# Designing a minibinder against a BON domain-containing protein

The target is a BON domain-containing protein from Ideonella sp., possibly just one domain of it: MSFDREAGTDLLAANAASAAGDEVAAVVTPAALCRAIEARLGALGLRAEHLEVAFDPARSTVRVSGCAASQDTRERILLCCGNVRGVAAVDDRMTVVMPSEVSRWRFVQPGDTLARIASDLYRDARREQHLRAANQPLIGETDELQPGWLLRVPG

The starting binder has 64 residues: SSRKEAAEALYKALLKRMEKEGIKISEKSKAKLRAILLNLFGQGLPEAAIAVGEYIIEELKKRQ

Here is the predicted structure of the unmutated complex.
């Protein structure tokens, strides 16, 4: 699943990371990004059995594995792993205990709002709250969408 | 702000831990560690800041 590597949360303060002779810079690596992603998932209550997150810097790809209780939880994990600065793709290796309908996915374009996306994809702007709920915790309290986010569009 | 205070507290706790464990790093590295913690706390990610900070310390121990 492809994401915009220039969008999403900046977990490692990338601009602070590149001085020669800096012992901390030498250890702020793809593994640190994985630790930050895992900690964020835990803090958000997004759980799966044997959840593992790995990052391949050559492909800018997060691999996520584990067994989620539901398709909804699996997709929220994908949402939060992929919308991270520096991530271009998520390789989804998760399984689900209780399968359900798979969501569509849509990139946020400049000027998009939840109401407009709901009108476009559901033909019903009132489905905005359904769309908003499906994309927590990414969206947060302001409802401001960031261009380049990949949003989940449930059935 | 309280997020800045929390980041500074974690930073100081990590510096004390490094001193106890004999880990020595440059002033440049201390500044970078502080900047990483401030950034994560500033984004409302205290658990990520703790996890990354602890990861950094453990990796520095290996490279003594």
């Amino acid at each position: 699943m492809s994401f915009d590597r220039e969008a999403g949360t900046d977990l490692l303060a990338a601009n602070a990371a590149s001085a020669a002779g800096d012992e901390v810079a030498a250890v702020v690596t793809p593994a640190a990004l994985c630790r930050a992603i895992e900690a964020r998932l835990g803090a958000l209550g997004l759980r799966a059995e044997h959840l593992e997150v790995a990052f391949d810097p050559a492909r800018s790809t997060v691999r996520v594995s584990g067994c989620a209780a539901s398709q909804d939880t699996r997709e929220r994990i994908l949402l939060c792993c992929g919308n991270v600065r520096g991530v271009a793709a998520v390789d989804d290796r998760m399984t689900v205990v209780m399968p359900s309908e798979v969501s569509r996915w849509r990139f946020v374009q400049p000027g998009d709002t939840l109401a407009r996306i709901a009108s476009d994809l559901y033909r019903d702007a009132r489905r905005e709250q359904h769309l908003r709920a499906a994309n927590q915790p990414l969206i947060g309290e302001t409802d401001e969408l960031q261009p380049g986010w990949l949003l989940r569009v449930p059935g | 702000s309280s997020r800045k205070e929390a980041a500074e507290a974690l930073y100081k706790a990590l510096l004390k831990r490094m001193e106890k464990e004999g880990i020595k790093i440059s002033e440049k590295s201390k500044a970078k560690l502080r900047a990483i913690l401030l950034n994560l706390f500033g984004q409302g990610l205290p658990e990520a800041a703790i996890a990354v900070g602890e990861y950094i310390i453990e990796e520095l121990k290996k490279r003594q």

The site combines a target loop around Leu11 and Leu12, an acidic pair at Asp22 and Glu23, nonpolar Val24 and Val27, and an alanine-rich helix from Ala31 to Ala43. The binder's second helix and the loop before it meet the acidic pair and the leucine loop, while its third helix lies along the valines and the target helix.

All structures and binding effects here come from computation rather than measurement. Each step is compared with the parent sequence, the best design so far.

## 1. Position 59

Aspartate in place of Glu59 gives a poorer predicted binder. The glutamate, on the third helix, rests against target Val27. A shorter side chain may lose that reach, but the variant cannot be placed reliably enough to tell.

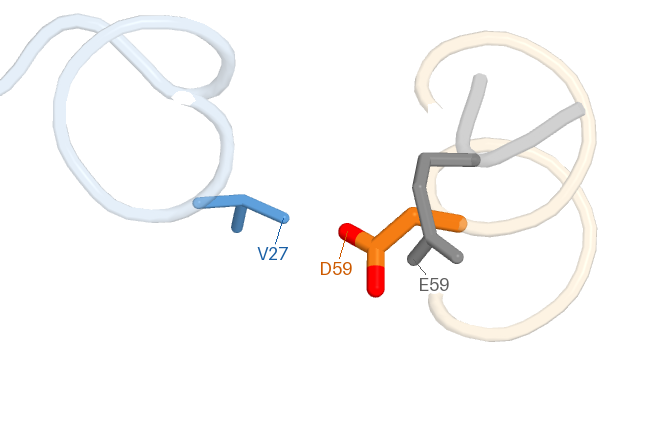
Aspartate in place of Glu59 near target Val27, with the old side chain gray, the new one orange and target residues blue. Dashes in these pictures mark polar contacts in a single prediction; the description keeps to bonds found in a majority of the models.

## 2. Positions 33 and 56

Glutamate in place of Leu33, with threonine in place of Ile56, is expected to hurt. Leu33 grazes target Val24, while Ile56 covers target Val24, Val27 and Val28. Polar replacements probably suit this greasy patch badly, though the new binding arrangement is uncertain and neither substitution can be blamed alone.

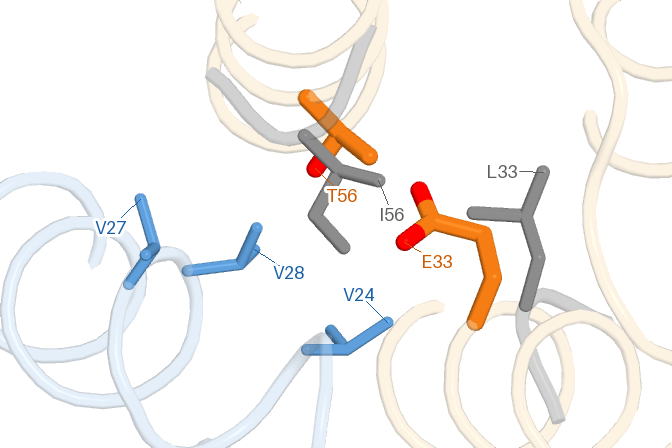
Glutamate in place of Leu33 and threonine in place of Ile56, with target Val24, Val27 and Val28.

## 3. Position 29

Aspartate in place of Ser29 is predicted to be harmless, but brings no gain and is not kept. Serine hydrogen-bonds to target Asp22 and Glu23. Aspartate bonds to the target backbone at Asp22 and Val24, but puts negative charge near Glu23, which loses its contacts with binder Ile25 and Ser26. New nonpolar contacts from binder Ile36 and Leu60 may compensate.

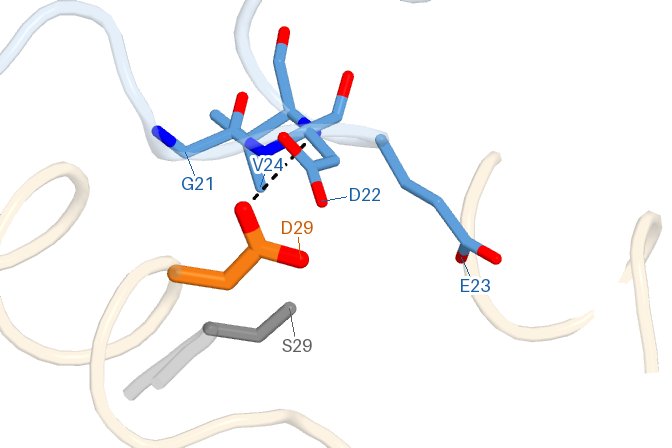
Aspartate in place of Ser29, with target Gly21 through Val24.

## 4. Position 25

With valine in place of Ile25, predicted binding is about the same. Either residue in this binder loop leans on target Glu23, so the extra carbon seems dispensable. The parent sequence keeps isoleucine.

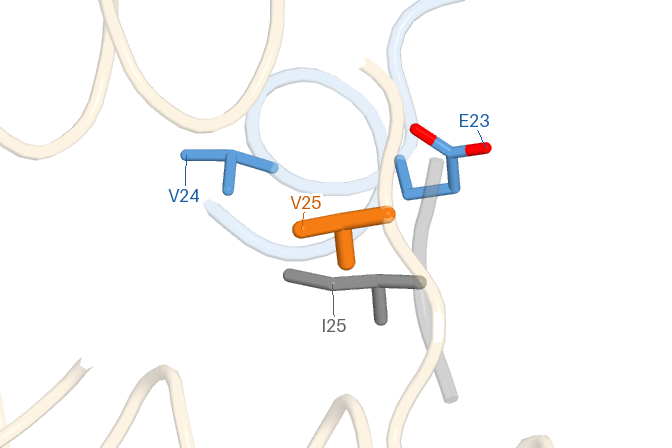
Valine in place of Ile25, beside target Glu23 and Val24.

## 5. Position 48

Phenylalanine in place of Ala48 is predicted to be harmful. The alanine, on the third helix, sits against target Ala36. An aromatic ring may be too bulky for the gap between the helices, although there is no dependable model of the new complex.

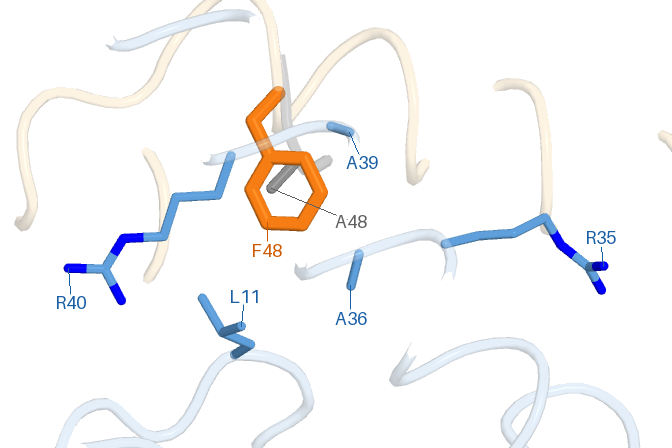
Phenylalanine in place of Ala48, with target Leu11, Ala36, Ala39 and Arg40.

## 6. Position 47

Lysine in place of Glu47 makes a poorer predicted binder, whose position on the target is unresolved. The glutamate's contact with target Ala43 does not explain this. Reversing the charge may be unfavorable near a target helix bearing Arg35 and Arg40.

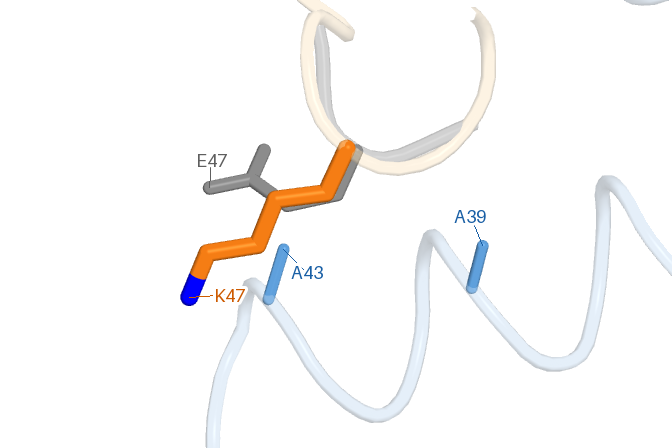
Lysine in place of Glu47, overlaid on the parent's pose, with target Ala39 and Ala43.

## 7. Position 48

Valine in place of Ala48 yields a far better predicted binder and joins the parent sequence. Where alanine meets only target Ala36, valine also reaches Ala39 and Arg40. Its compact branch probably fills a shallow hollow that phenylalanine would overfill. The gain comes even though binder Tyr55 loses a hydrogen bond to target Thr29 and binder Ile56 loses its packing against target Val28.

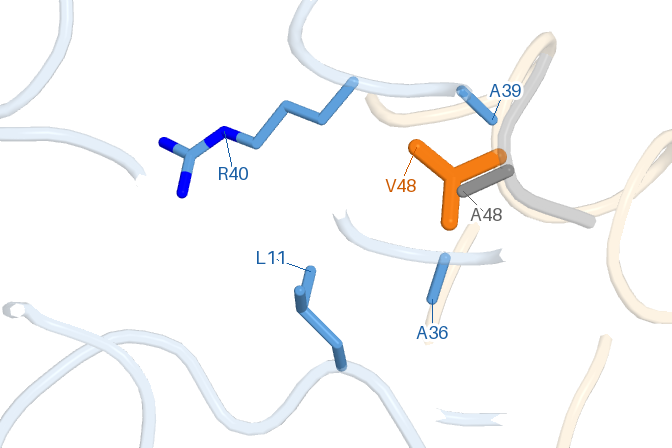
Valine in place of Ala48, with target Leu11, Ala36, Ala39 and Arg40.

## 8. Positions 40 and 55

Methionine in place of Leu40 and tryptophan in place of Tyr55 are together expected to hurt. Position 40 shifts from target Leu11 to Leu12. Tryptophan keeps tyrosine's contacts with target Ala31, Ala32 and Arg35 and adds Val27. However, binder Ser26 and Asn39 each lose a hydrogen bond to the target backbone, suggesting that the pair disturbs the fit elsewhere.

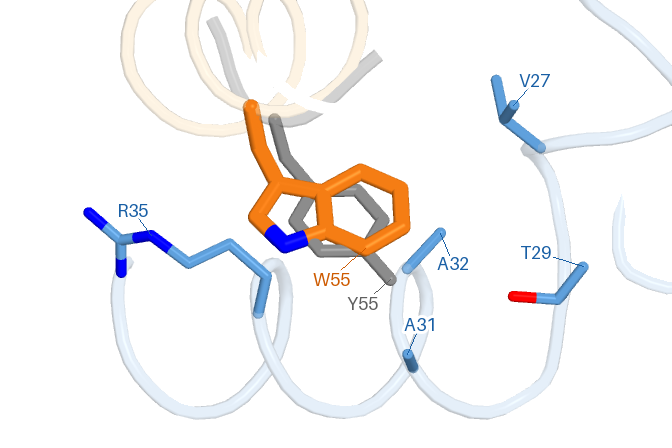
Tryptophan in place of Tyr55, with target Val27, Ala31, Ala32 and Arg35.

## 9. Positions 32 and 59

Isoleucine in place of Lys32, plus asparagine in place of Glu59, is predicted to be harmful. In the current parent, the lysine lies against target Ala14 and Val24; isoleucine retains only Val24. Asparagine still meets target Val27. Binder Ser26 and Lys28 lose contacts with target Gly21 and Asp22, respectively, so a looser hold on that loop may be responsible.

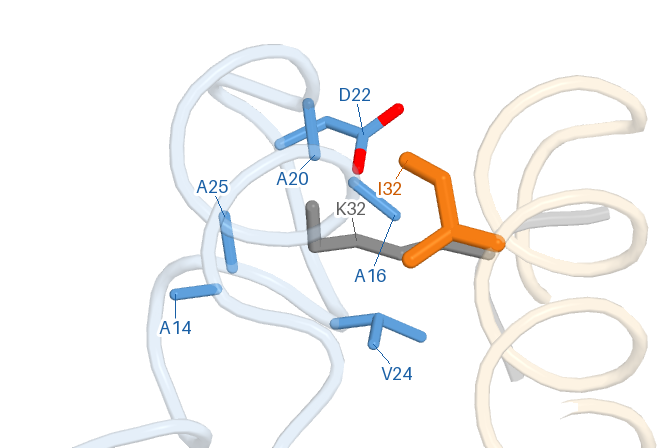
Isoleucine in place of Lys32, with target Ala14, Asp22, Val24 and Ala25.

## 10. Position 28

Valine in place of Lys28 is expected to hurt badly. The lysine, early in the second helix, lies against target Asp22. Valine removes a complementary charge and is less favorable in helices. Either could matter, but no trustworthy arrangement emerges for the variant.

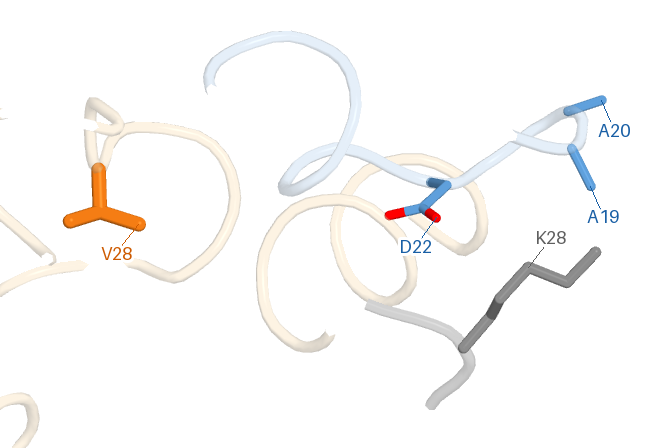
Valine in place of Lys28, overlaid on the parent's pose, with target Ala19, Ala20 and Asp22.

## 11. Positions 32 and 42

Arginine in place of Lys32, with serine in place of Gly42, is predicted to be helpful, and both enter the parent sequence. Arginine gives up target Ala14, keeps Val24, adds Ala25 and forms a salt bridge with Asp22, as lysine does in the starting design. Position 42 has no lasting target contact either way, though replacing glycine may steady the second helix. The salt bridge is a plausible explanation, but neither substitution is tested alone.

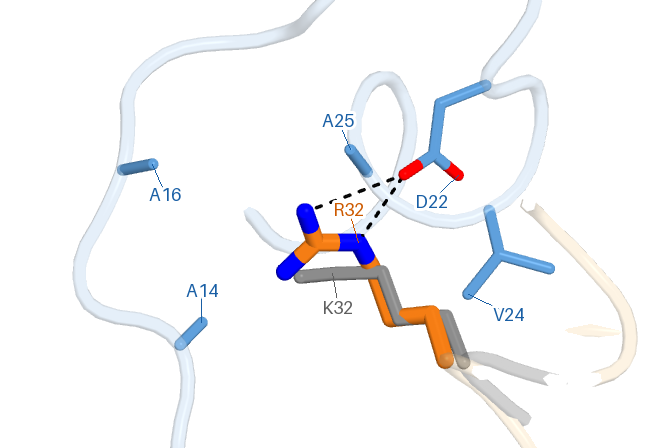
Arginine in place of Lys32, with target Ala14, Asp22, Val24 and Ala25.

## 12. Positions 43 and 48

Phenylalanine in place of Gln43 and alanine in place of Val48 produce a far poorer predicted binder. The ring lies against target Thr9, Asp10 and Leu11 but cannot make glutamine's hydrogen bond to the Asp10 backbone. Alanine only brushes target Ala36 and Ala39 and loses Arg40. Step 7 suggests that removing valine explains at least part of the decline.

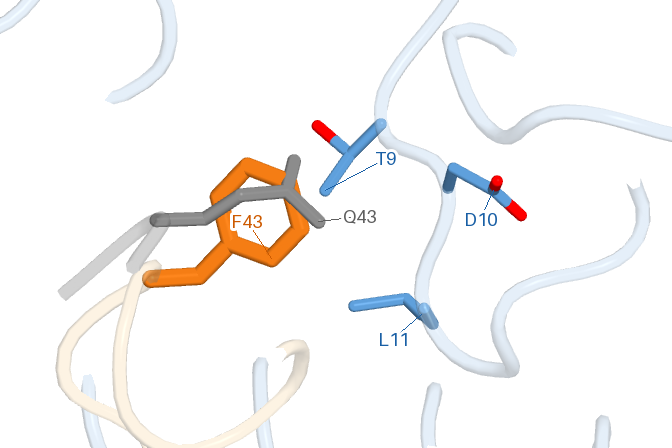
Phenylalanine in place of Gln43, with target Thr9, Asp10 and Leu11.

## 13. Position 51

Leucine in place of Ala51 is predicted to be very harmful. Alanine skims target Arg35 and Ala39, whereas leucine presses against Ala39. The contacts alone do not explain the loss; perhaps the larger side chain crowds the closely spaced helices.

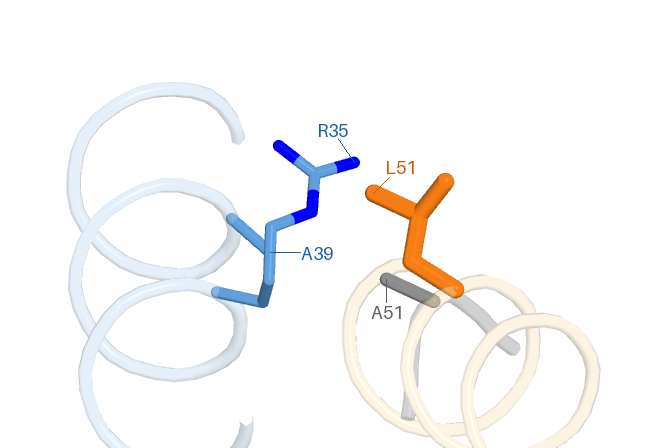
Leucine in place of Ala51, with target Arg35 and Ala39.

## 14. Position 56

Proline in place of Ile56 is expected to hurt severely, and leaves the binder's placement uncertain. Isoleucine covers target Val24 and Val27. Proline offers less nonpolar reach and lacks the backbone hydrogen a helix needs, so it probably distorts the third helix too.

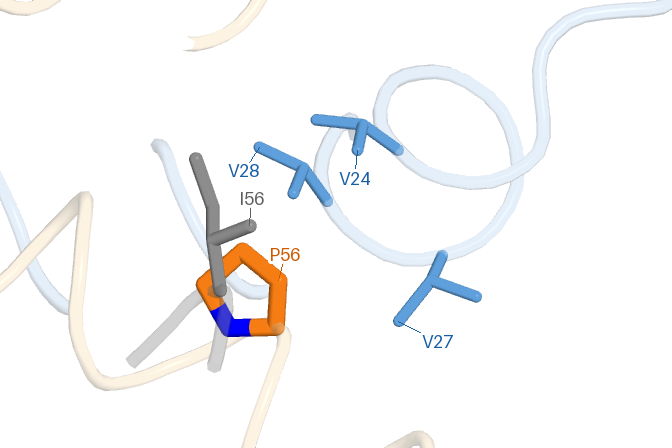
Proline in place of Ile56, with target Val24, Val27 and Val28.

## 15. Positions 36 and 51

With valine in place of Ile36 and glutamine in place of Ala51, the design is a much poorer predicted binder. Position 36 makes only glancing contacts, with target Leu12, Val24 and Val28 before and Leu12 and Ala13 after. Glutamine presses on target Ala39 as leucine does in step 13, again suggesting crowding, though valine may contribute.

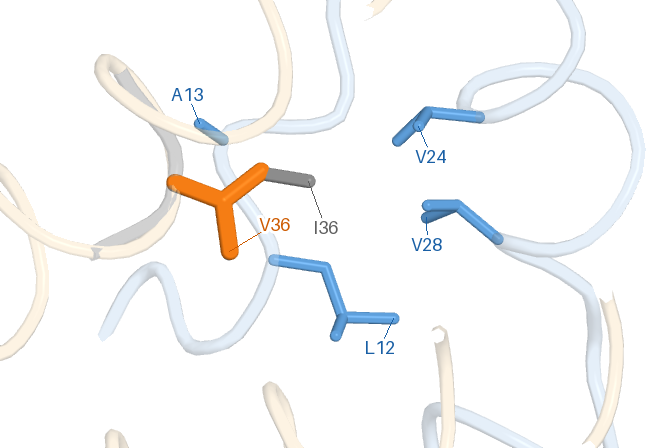
Valine in place of Ile36, with target Leu12, Ala13, Val24 and Val28.

## 16. Positions 36 and 48

Leucine in place of both Ile36 and Val48 is predicted to be strongly harmful. Ile36 has little target contact, but Val48 nestles among target Ala36, Ala39 and Arg40. Leucine, like phenylalanine, may be too large there. With two substitutions and no reliable complex, this remains tentative.

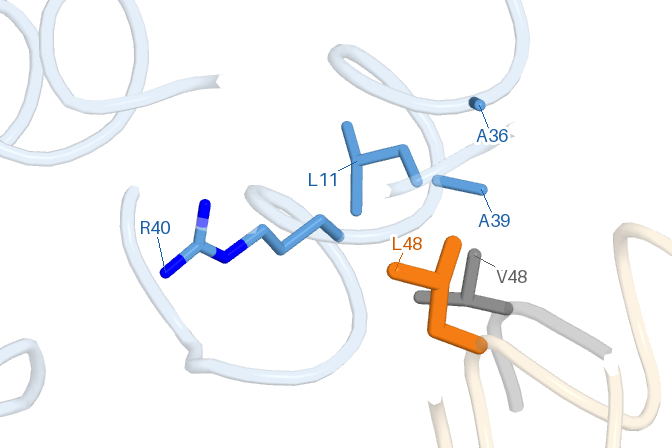
Leucine in place of Val48, with target Leu11, Ala36, Ala39 and Arg40.

## 17. Position 55

Methionine in place of Tyr55 gives a far poorer predicted binder. It retains target Ala32 and Arg35 but loses Ala31. A flexible chain probably covers this alanine-rich surface less well than a flat ring.

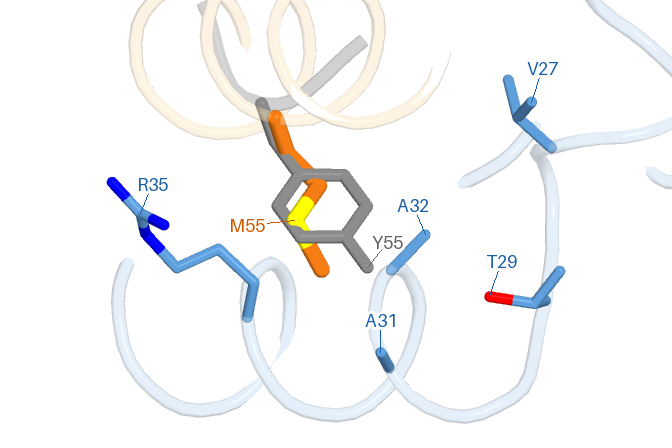
Methionine in place of Tyr55, with target Ala31, Ala32 and Arg35.

## 18. Positions 25 and 26

Arginine in place of Ile25, with histidine in place of Ser26, is expected to hurt. Arginine keeps the contact with target Glu23 and adds a salt bridge. Histidine, however, loses serine's hydrogen bonds to target Gly21 and Glu23, and binder Ser29 loses those to target Asp22 and Val24. That network seems worth more than the new charge pair.

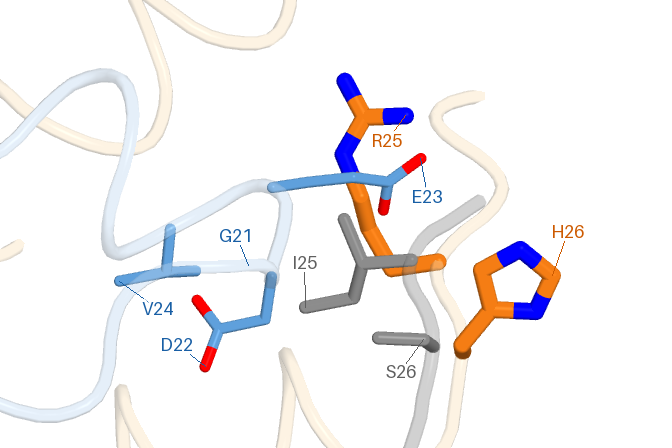
Arginine in place of Ile25 and histidine in place of Ser26, with target Gly21 through Val24.

## The final design and what the target wants

The best design comes from step 11 and carries Arg32, Ser42 and Val48. It is a far better predicted binder than the start, with a confidently modelled interface.

Final sequence: SSRKEAAEALYKALLKRMEKEGIKISEKSKARLRAILLNLFSQGLPEVAIAVGEYIIEELKKRQ

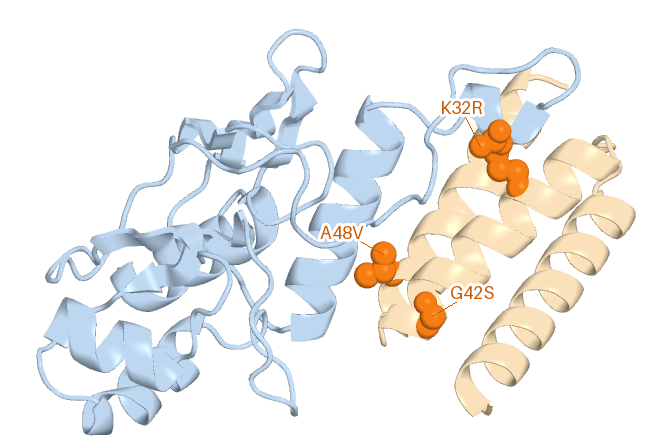
The final complex, with the target pale blue, the binder pale orange and the side chains that differ from the start as orange spheres.

On the binder's third helix, the predictions favor closely matched sizes: valine at 48 against target Ala36, Ala39 and Arg40, a small alanine at 51, tyrosine at 55 and nonpolar isoleucine at 56. Glutamate is preferred at 47 and 59.

Facing the target's acidic pair, they favor small hydrogen-bonding residues at binder positions 26 and 29, lysine at 28 and arginine at 32, the last tested only alongside Ser42. Binder Asn39, Leu40 and Gln43 hold the target's leucine loop in the model.

The predictions argue against side chains larger than valine at 48, added bulk at 51, losing the ring at 55, proline at 56, and trading established hydrogen bonds for extra contact.